Q: What surface of the target, a DUF302 domain-containing protein from Thermococcus, does this minibinder cover?

Target sequence: MEDMMKQMVKGVKSKHGFEETLERIKKKVDELGWSVIGEYDFTEKLGIRFAIVEICNKEFAKKALEKPENRWISAMMPCKFSIIEMPDGVYVFGMNMGLFAKIVPGELGELLSEVAKVDEELINSVL

Starting binder sequence: EMELLRTMKRFIAGSKEAARKLRRFIDENGGPKSRRLFSQAERIKDPGKKGETLALAFPMMMDEMMAALQ

The predicted pose of the binder on its target:
């Protein structure tokens, strides 16, 4: 059971500190042609360095929501990433969209595969 | 191939063992919404619709788990 939960997310250990990791992620989002549409910092509230970044791409969103029968996918939007300090360093976590892409048929599944590639490129940028 | 992905594919193909495994996973971690969606997915015969419904159940489970930690 715990292994299945870990399969739901993808995570990497950043080679950078918290602030640099956060800035590199935001810069990479822009380089990938996506937009940061939300940023939340919980460090002061929780006493651990922790931020969440939400990203979106208008073209991908329009395609995903074009057909009413696909609009259930809005429950997974926007893509979000956690940047969080662990005892051994800073990590970036995101949802494993590639997993869901493989069980969703048709054009939506293909679109989710492309999102998964973007997500993977993003989290690996801090390695 | 990830164990979770294999289990989801077997569930979609009709495996009762996979269904019990996924139900246990959702029961242990989720709440009413994810359990309802999983029950819907169990009743769906069309593999495409079954996969879509299952895919939605997991983000819902994650949301319910996070809400329970608040």
């Amino acid at each position: 059971m715990e292994d299945m939960m870990k399969q739901m997310v993808k995570g990497v250990k950043s080679k950078h500190g918290f602030e640099e990791t956060l800035e590199r992620i935001k810069k990479k989002v822009d380089e990938l042609g996506w937009s940061v549409i939300g940023e939340y910092d919980f460090t002061e509230k929780l006493g651990i360095r922790f931020a969440i970044v939400e990203i979106c791409n208008k073209e991908f969103a329009k395609k995903a929501l074009e057909k009413p029968e696909n609009r259930w996918i809005s429950a997974m939007m926007p893509c979000k990433f956690s940047i969080i300090e662990m005892p051994d360093g800073v990590y970036v976590f995101g949802m494993n969209m590639g997993l869901f892409a493989k069980i969703v048929p048709g054009e939506l599944g293909e679109l989710l595969s492309e999102v998964a590639k973007v997500d993977e490129e993003l989290i690996n940028s801090v390695l | 191939e990830m164990e979770l992905l294999r289990t989801m594919k077997r569930f979609i193909a009709g495996s009762k063992e996979a269904a019990r495994k996924l139900r246990r996973f959702i029961d242990e971690n989720g709440g009413p919404k994810s359990r309802r969606l999983f029950s819907q997915a169990e009743r769906i015969k069309d593999p495409g619709k079954k996969g879509e419904t299952l895919a939605l159940a997991f983000p819902m489970m994650m949301d319910e788990m996070m809400a329970a930690l608040q």

A: A largely hydrophobic, mostly helical patch, including the target's Met5, Met8, Trp72, Met76, Phe100 and Ile103. All structures and outcomes here come from computation, not measurement. Each candidate mutates the template, the best binder so far; the residues it touches are the target's.

Q: Ala55, in the binder's fourth helix, rests against target Ile103. Is Ala55 to Trp predicted to exceed, retain or fall short of the template's binding?

A: It falls far short, with no reliable predicted complex. The bulky indole probably cannot fit where a methyl group sat.

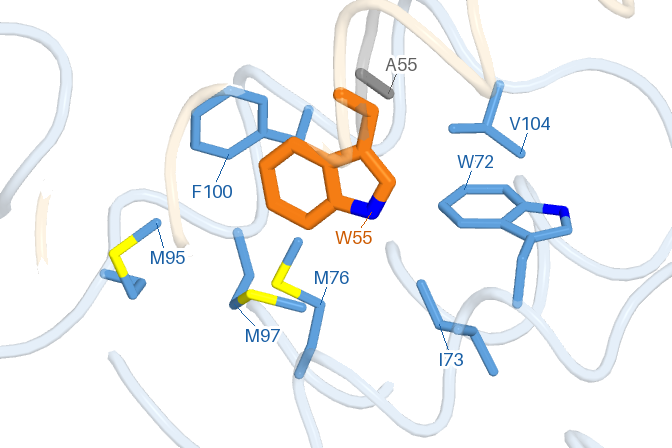
Ala55 to Trp, with the old side chain gray, the new one orange, and target residues including Trp72, Met76 and Phe100 blue. Only one of the repeated predictions is pictured each time, with dashes for its possible hydrogen bonds; only those that persist from model to model count as bonds in the text.

Q: In the first helix, Glu3 makes a backbone hydrogen bond to target Gln7, and Leu5 lies against Leu99 and Lys102. Could Glu3 to Ile with Leu5 to Ala tighten the modelled hold?

A: No, it loosens. The backbone bond survives, but Ala5 only grazes leucine's partners, so lost hydrophobic packing is the likelier cause.

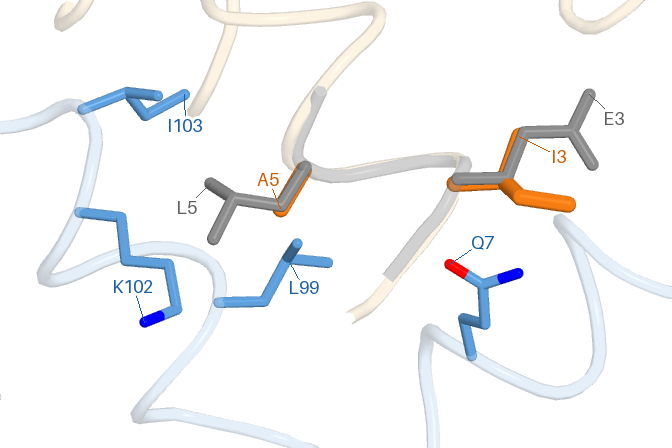
Leu5 to Ala and Glu3 to Ile, with target Gln7, Leu99 and Lys102.

Q: Leu4 nestles among target Met4, Gln7, Met8 and Leu99, while Gly51 brushes Ile103. Which way does predicted binding move with Leu4 to Tyr and Gly51 to Ile?

A: Sharply downward, leaving no dependable pose. Either larger side chain could crowd the interface.

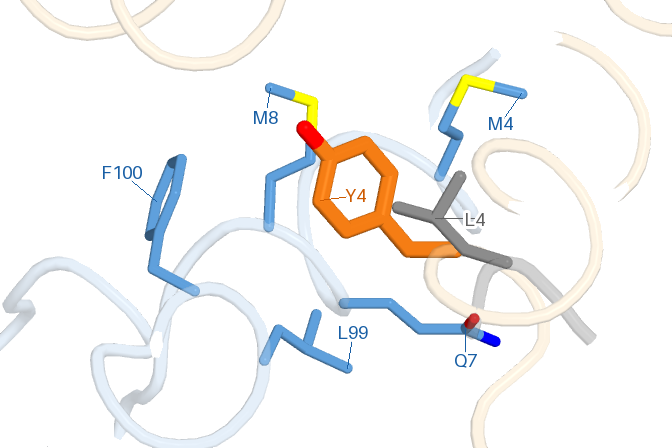
Leu4 to Tyr, with target Met4, Gln7, Met8 and Leu99.

Q: Phe58, in the fourth helix, contacts target Met8 and Phe100. How does Phe58 to Leu compare with the template?

A: It exceeds the template's predicted binding and takes its place. Leucine keeps both partners, so the contacts alone don't explain the gain; a smaller hydrophobic group may settle more comfortably.

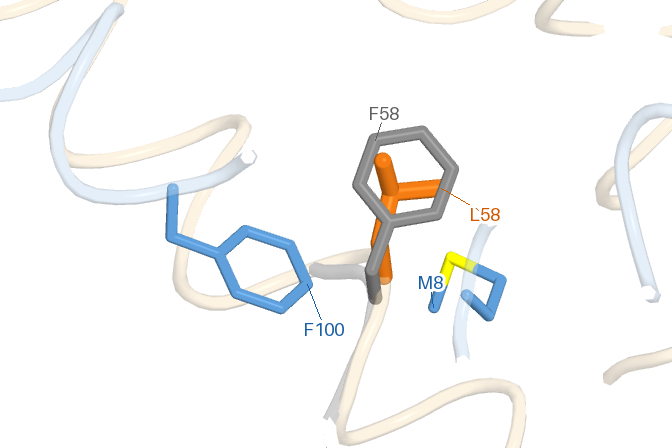
Phe58 to Leu, with target Met8 and Phe100.

Q: Second-helix Phe25 covers target Met1, Met4 and Met5; Gly48 skims Pro105, Leu56 meets Trp72, and Leu58 meets Met8 and Phe100. Could Phe25 to Lys, Gly48 to Tyr, Leu56 to Phe and Leu58 to Val strengthen the predicted grip?

A: No, it is far weaker, without a trustworthy pose. A charge among methionines is one plausible cause.

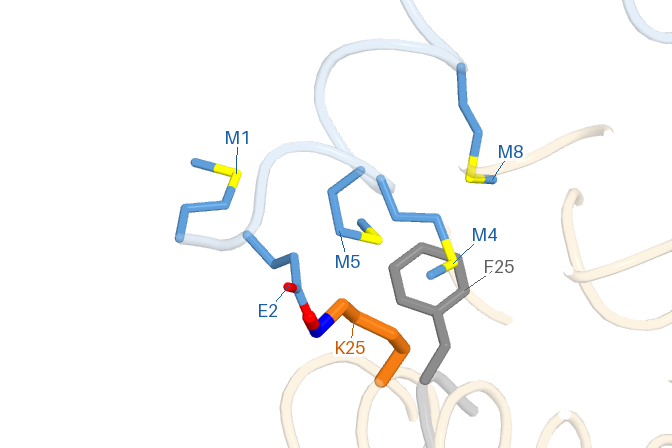
Phe25 to Lys, with target Met1, Met4 and Met5.

Q: Third-helix Lys33 has no lasting target contact, and Pro59 sits against Met76 and Phe100. Where do Lys33 to Val and Pro59 to His take computed binding?

A: Upward, and both enter the template. His59 keeps proline's partners and Val33 stays off the target; binder Phe25 gains Met8, while Ala55 loses Trp72. Removing a proline may relax the fourth helix, though neither mutation is tested alone.

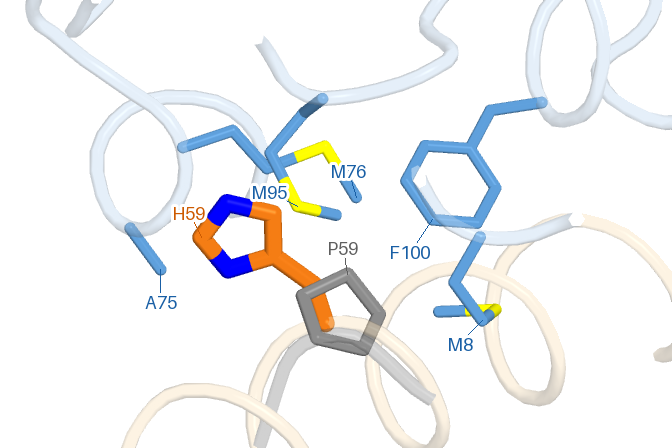
Pro59 to His, with target Met76, Met95 and Phe100.

Q: Glu3 bonds through its backbone to target Gln7, near the like-charged Asp3. Lys9 grazes Ile103, Lys21 grazes Met1 and Met4, and His59 contacts Met76 and Phe100. How do Glu3 to Gln, Lys9 to Ile, Lys21 to Trp and His59 to Ile compare?

A: They fall well short of the template's predicted binding. Gln3 and Trp21 pack against target Met4 and Ile59 adds Ala75, but Ile9 makes no steady contact and binder Leu58 loses Met8. The new contacts may come at the expense of central packing.

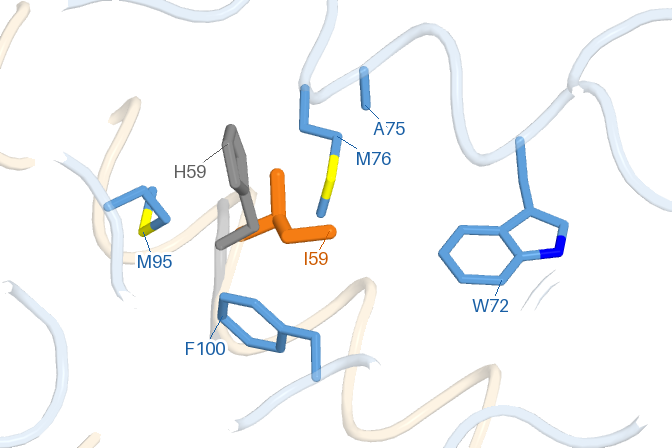
His59 to Ile, with target Ala75, Met76 and Phe100.

Q: Lys9 brushes target Ile103, and Glu52 lies against Trp72, Val104 and Pro105. Could Lys9 to Val with Glu52 to Gln give a tighter modelled hold?

A: No, a much looser one. Val9 is off the target and Gln52 loses Val104. Such modest changes hardly explain the drop, although both mutations remove a charge.

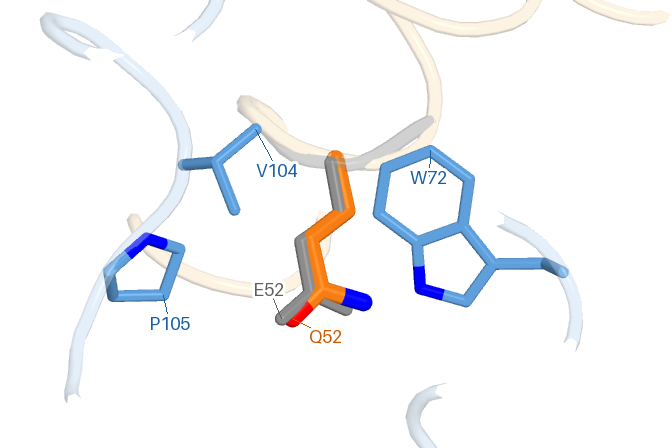
Glu52 to Gln, with target Trp72, Val104 and Pro105.

Q: Ile12 contacts target Ile103, Ala55 contacts Phe100 and Ile103, Glu28 skims Met1, and Asp63 skims Ala75 and Lys80. Which way does predicted binding go with Ile12 to Phe, Glu28 to Trp, Ala55 to Asp and Asp63 to Asn?

A: Steeply downward, with no credible complex. Burying aspartate against hydrophobic residues is probably costly, though the others may contribute.

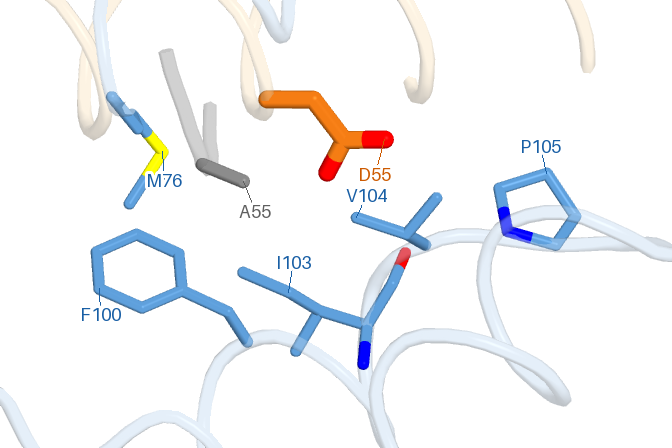
Ala55 to Asp, with target Met76, Phe100 and Ile103.

Q: Leu5 meets target Leu99 and Lys102, Leu56 meets Trp72, Met62 meets Met5, Met8 and Met95, and Asp63 grazes Ala75 and Lys80. Do Leu5 to Thr, Leu56 to Gly, Met62 to Val and Asp63 to Gly exceed, retain or fall short of the template?

A: They fall far short in predicted binding, and no pose is convincing. Shorter side chains likely leave gaps, and the glycines may destabilize the helix.

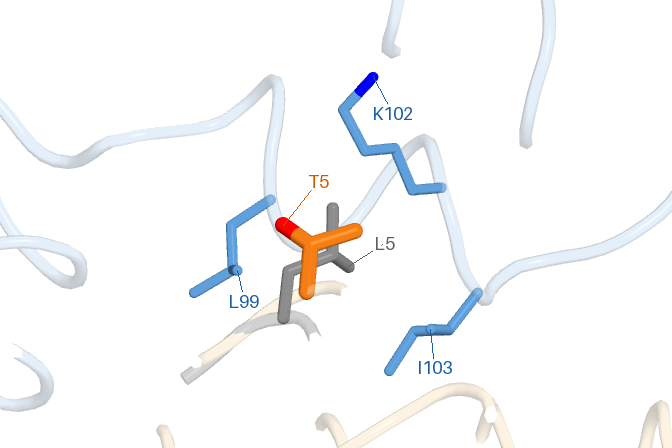
Leu5 to Thr, with target Leu99, Lys102 and Ile103.

Q: Gln40, in the third helix, makes no steady target contact. Could Gln40 to Glu tighten the predicted hold?

A: No, it stays similar, and the template keeps Gln40. Glutamate is also clear of the target, presumably too distant to matter.

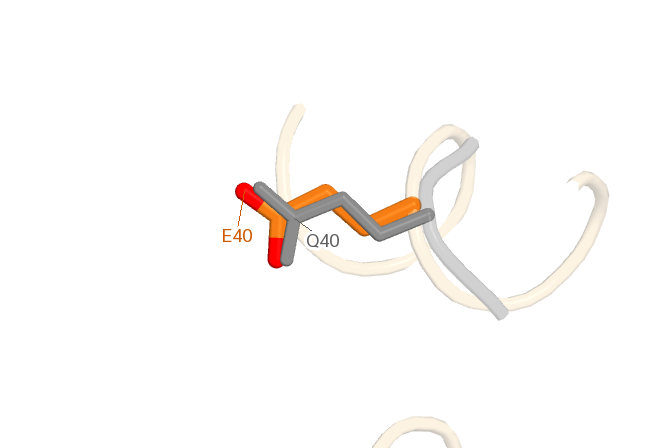
Gln40 to Glu, with no target residue near enough to draw.

Q: Asn29 contacts target Met5, Leu54 contacts Ile103, Leu56 contacts Trp72, and Met61 brushes Met5 and Met8. Where does computed binding go with Asn29 to Glu, Leu54 to Phe, Leu56 to His and Met61 to Arg?

A: Far downward, without a reliable pose. Charged and polar groups probably suit these greasy neighbours poorly.

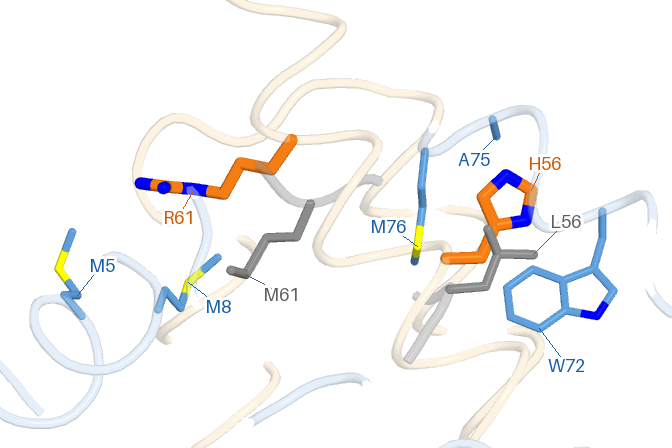
Leu56 to His and Met61 to Arg, with target Met5, Met8 and Trp72.

Q: Met2, in the opening loop, touches target Gln7; Thr7 and Lys49 have no lasting contacts, and Gly51 skims Ile103. How do Met2 to Ser, Thr7 to Ser, Lys49 to Arg and Gly51 to Ala compare?

A: They exceed the template's predicted binding, and all are carried forward. Ser2 keeps Gln7, Ser7 stays clear, Arg49 grazes Glu69 and Trp72, and Ala51 packs against Ile103. Binder Leu4 loses its backbone bond to Gln7, Glu52 loses Pro105, and Leu54 loses Ile103. Alanine may fill a small gap and steady the helix, but its share is unknown.

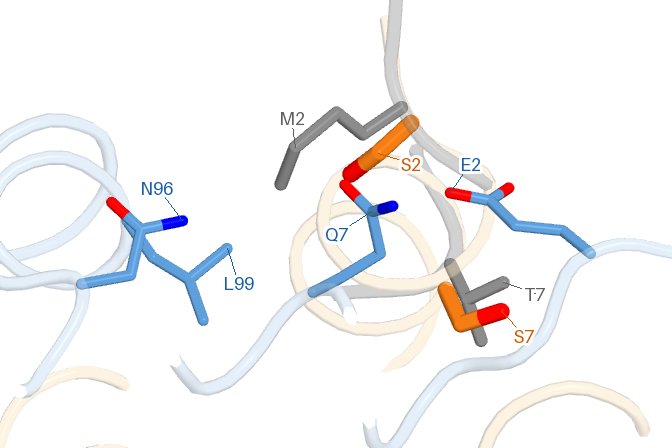
Met2 to Ser and Thr7 to Ser, with target Gln7, Asn96 and Leu99.

Q: Phe25 covers target Met4, Met5 and Met8, and Met61 also contacts Met8. Could Phe25 to Leu with Met61 to Tyr firm up the modelled hold?

A: No, it is much looser. Tyr61 adds Met5 and hydrogen bonds form to target Gln7, but Leu25 merely brushes Met8. The broad ring seems well suited to spanning these methionines.

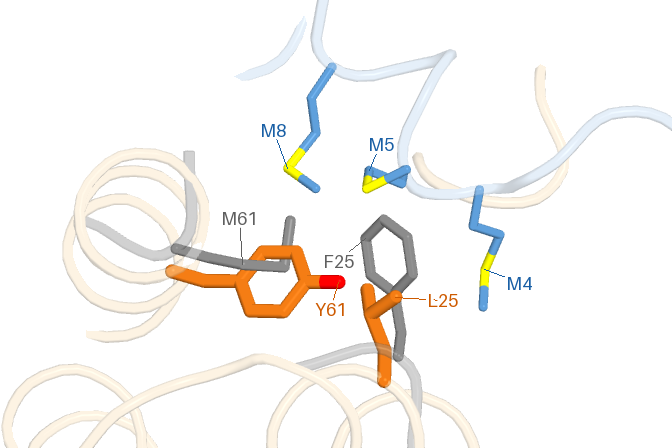
Phe25 to Leu and Met61 to Tyr, with target Met4, Met5 and Met8.

Q: Ser2 touches target Gln7, Leu5 meets Leu99 and Lys102, Ala55 meets Phe100, and Asp63 now forms a salt bridge with Lys80. Which way does predicted binding move with Ser2 to Asp, Leu5 to Gly, Ala55 to Thr and Asp63 to Ser?

A: Strongly downward. Asp2 keeps Gln7 and Thr55 adds Trp72, Met76 and Val104, but Gly5 hardly reaches the target, the salt bridge disappears, and binder His59 loses Phe100. Threonine's added contacts may reflect crowding.

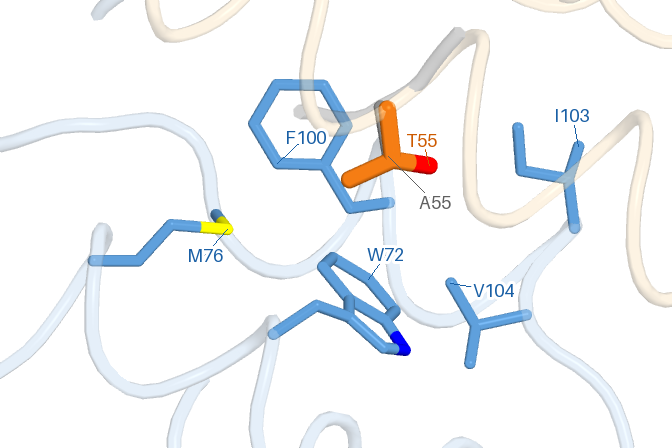
Ala55 to Thr, with target Trp72, Met76, Phe100 and Val104.

Q: Leu5 contacts target Leu99 and Lys102, Ala51 contacts Ile103, Leu56 contacts Trp72, and Leu69 skims Leu46. How do Leu5 to Thr, Ala51 to Ile, Leu56 to Thr and Leu69 to Tyr compare?

A: They fall well below the template's predicted binding. Ile51 adds Val104, but Thr5 loses Leu99, Thr56 only grazes Trp72 and Met76, and Tyr69 has no steady contact. Binder Ile12 and His59 lose Ile103 and Phe100, respectively. Threonine probably lacks leucine's hydrophobic reach.

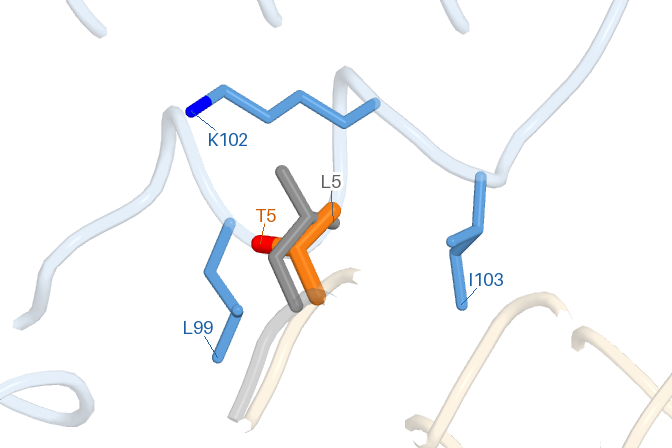
Leu5 to Thr, with target Leu99, Lys102 and Ile103.

Q: Leu4 sits among target Met4, Gln7, Met8 and Leu99; Lys21 meets Met4, Arg49 brushes Glu69 and Trp72, and Ala51 meets Ile103. Could Leu4 to Ala, Lys21 to Phe, Arg49 to Val and Ala51 to Gly tighten the computed hold?

A: No, it is far looser, with no dependable pose. Trimming Leu4 and Ala51 plausibly hollows out the interface.

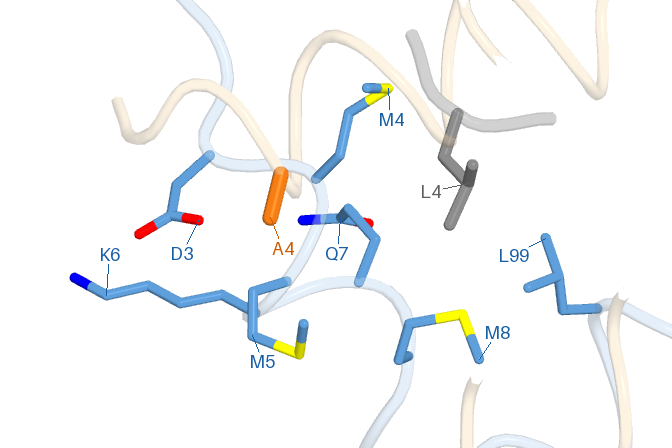
Leu4 to Ala, overlaid on the template's pose, with target Met4, Gln7, Met8 and Leu99.

Q: Glu52 lies against target Trp72 and hydrogen-bonds to it. What direction does predicted binding take with Glu52 to Ile?

A: Downward. Isoleucine still contacts Trp72 and adds Pro105, but cannot accept the hydrogen bond, which may be worth more than the extra packing.

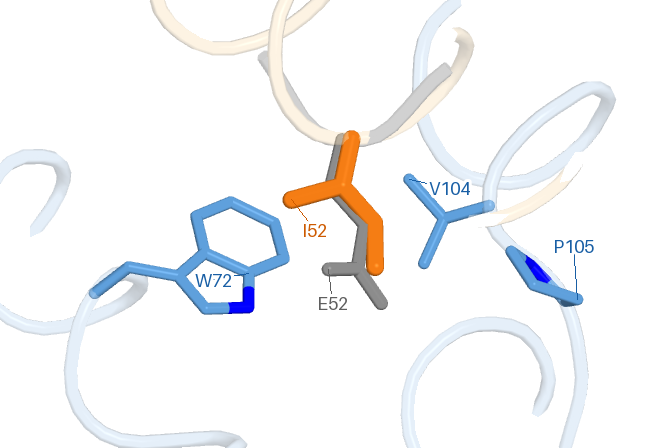
Glu52 to Ile, with target Trp72, Val104 and Pro105.

Q: Leu4 contacts target Met4, Gln7, Met8 and Leu99, Leu5 contacts Leu99 and Lys102, Ala51 meets Ile103, and Glu52 bonds to Trp72. How do Leu4 to Lys, Leu5 to Phe, Ala51 to Glu and Glu52 to Gln compare?

A: They fall far short of the template's predicted binding, yielding no credible complex. Charges at the hydrophobic positions 4 and 51 are likely culprits.

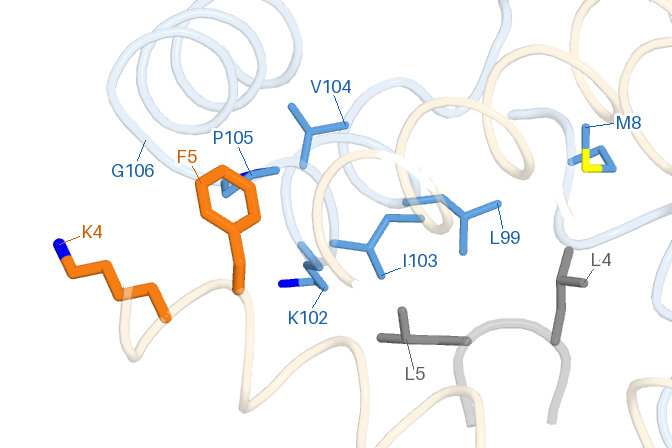
Leu4 to Lys and Leu5 to Phe, overlaid on the template's pose, with target Met8, Leu99 and Lys102.

Q: Which design is best overall?

A: The template carrying Met2 to Ser, Thr7 to Ser, Lys33 to Val, Lys49 to Arg, Gly51 to Ala, Phe58 to Leu and Pro59 to His. It has a confidently modelled interface and is predicted to bind far better than the start.

Final binder sequence: ESELLRSMKRFIAGSKEAARKLRRFIDENGGPVSRRLFSQAERIKDPGRKAETLALALHMMMDEMMAALQ

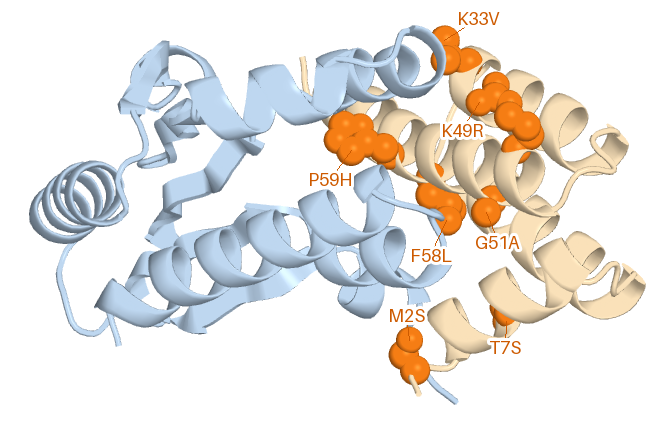
The final complex, with the target pale blue, the binder pale orange, and side chains that differ from the start as orange spheres.

Q: What does this target want from a binder?

A: The predictions favor closely fitted hydrophobic side chains: binder Leu4 and Leu5 against target Leu99, Phe25 and Met62 over Met5 and Met8, Leu56 on Trp72, and Leu58 between Met8 and Phe100. They favor small alanines at 51 and 55, beside target Ile103 and Phe100, and His59 against Met76. Polar partners suit the edges, where binder Glu52 bonds to Trp72 and Asp63 pairs with Lys80.

Only the preferences at 52, 55 and 58 have support from single mutations; the rest are inferred from contacts and grouped changes. The predictions argue against bulk at 55, charges within the hydrophobic patch, shortening the contact leucines, and giving up Glu52's hydrogen bond for more packing.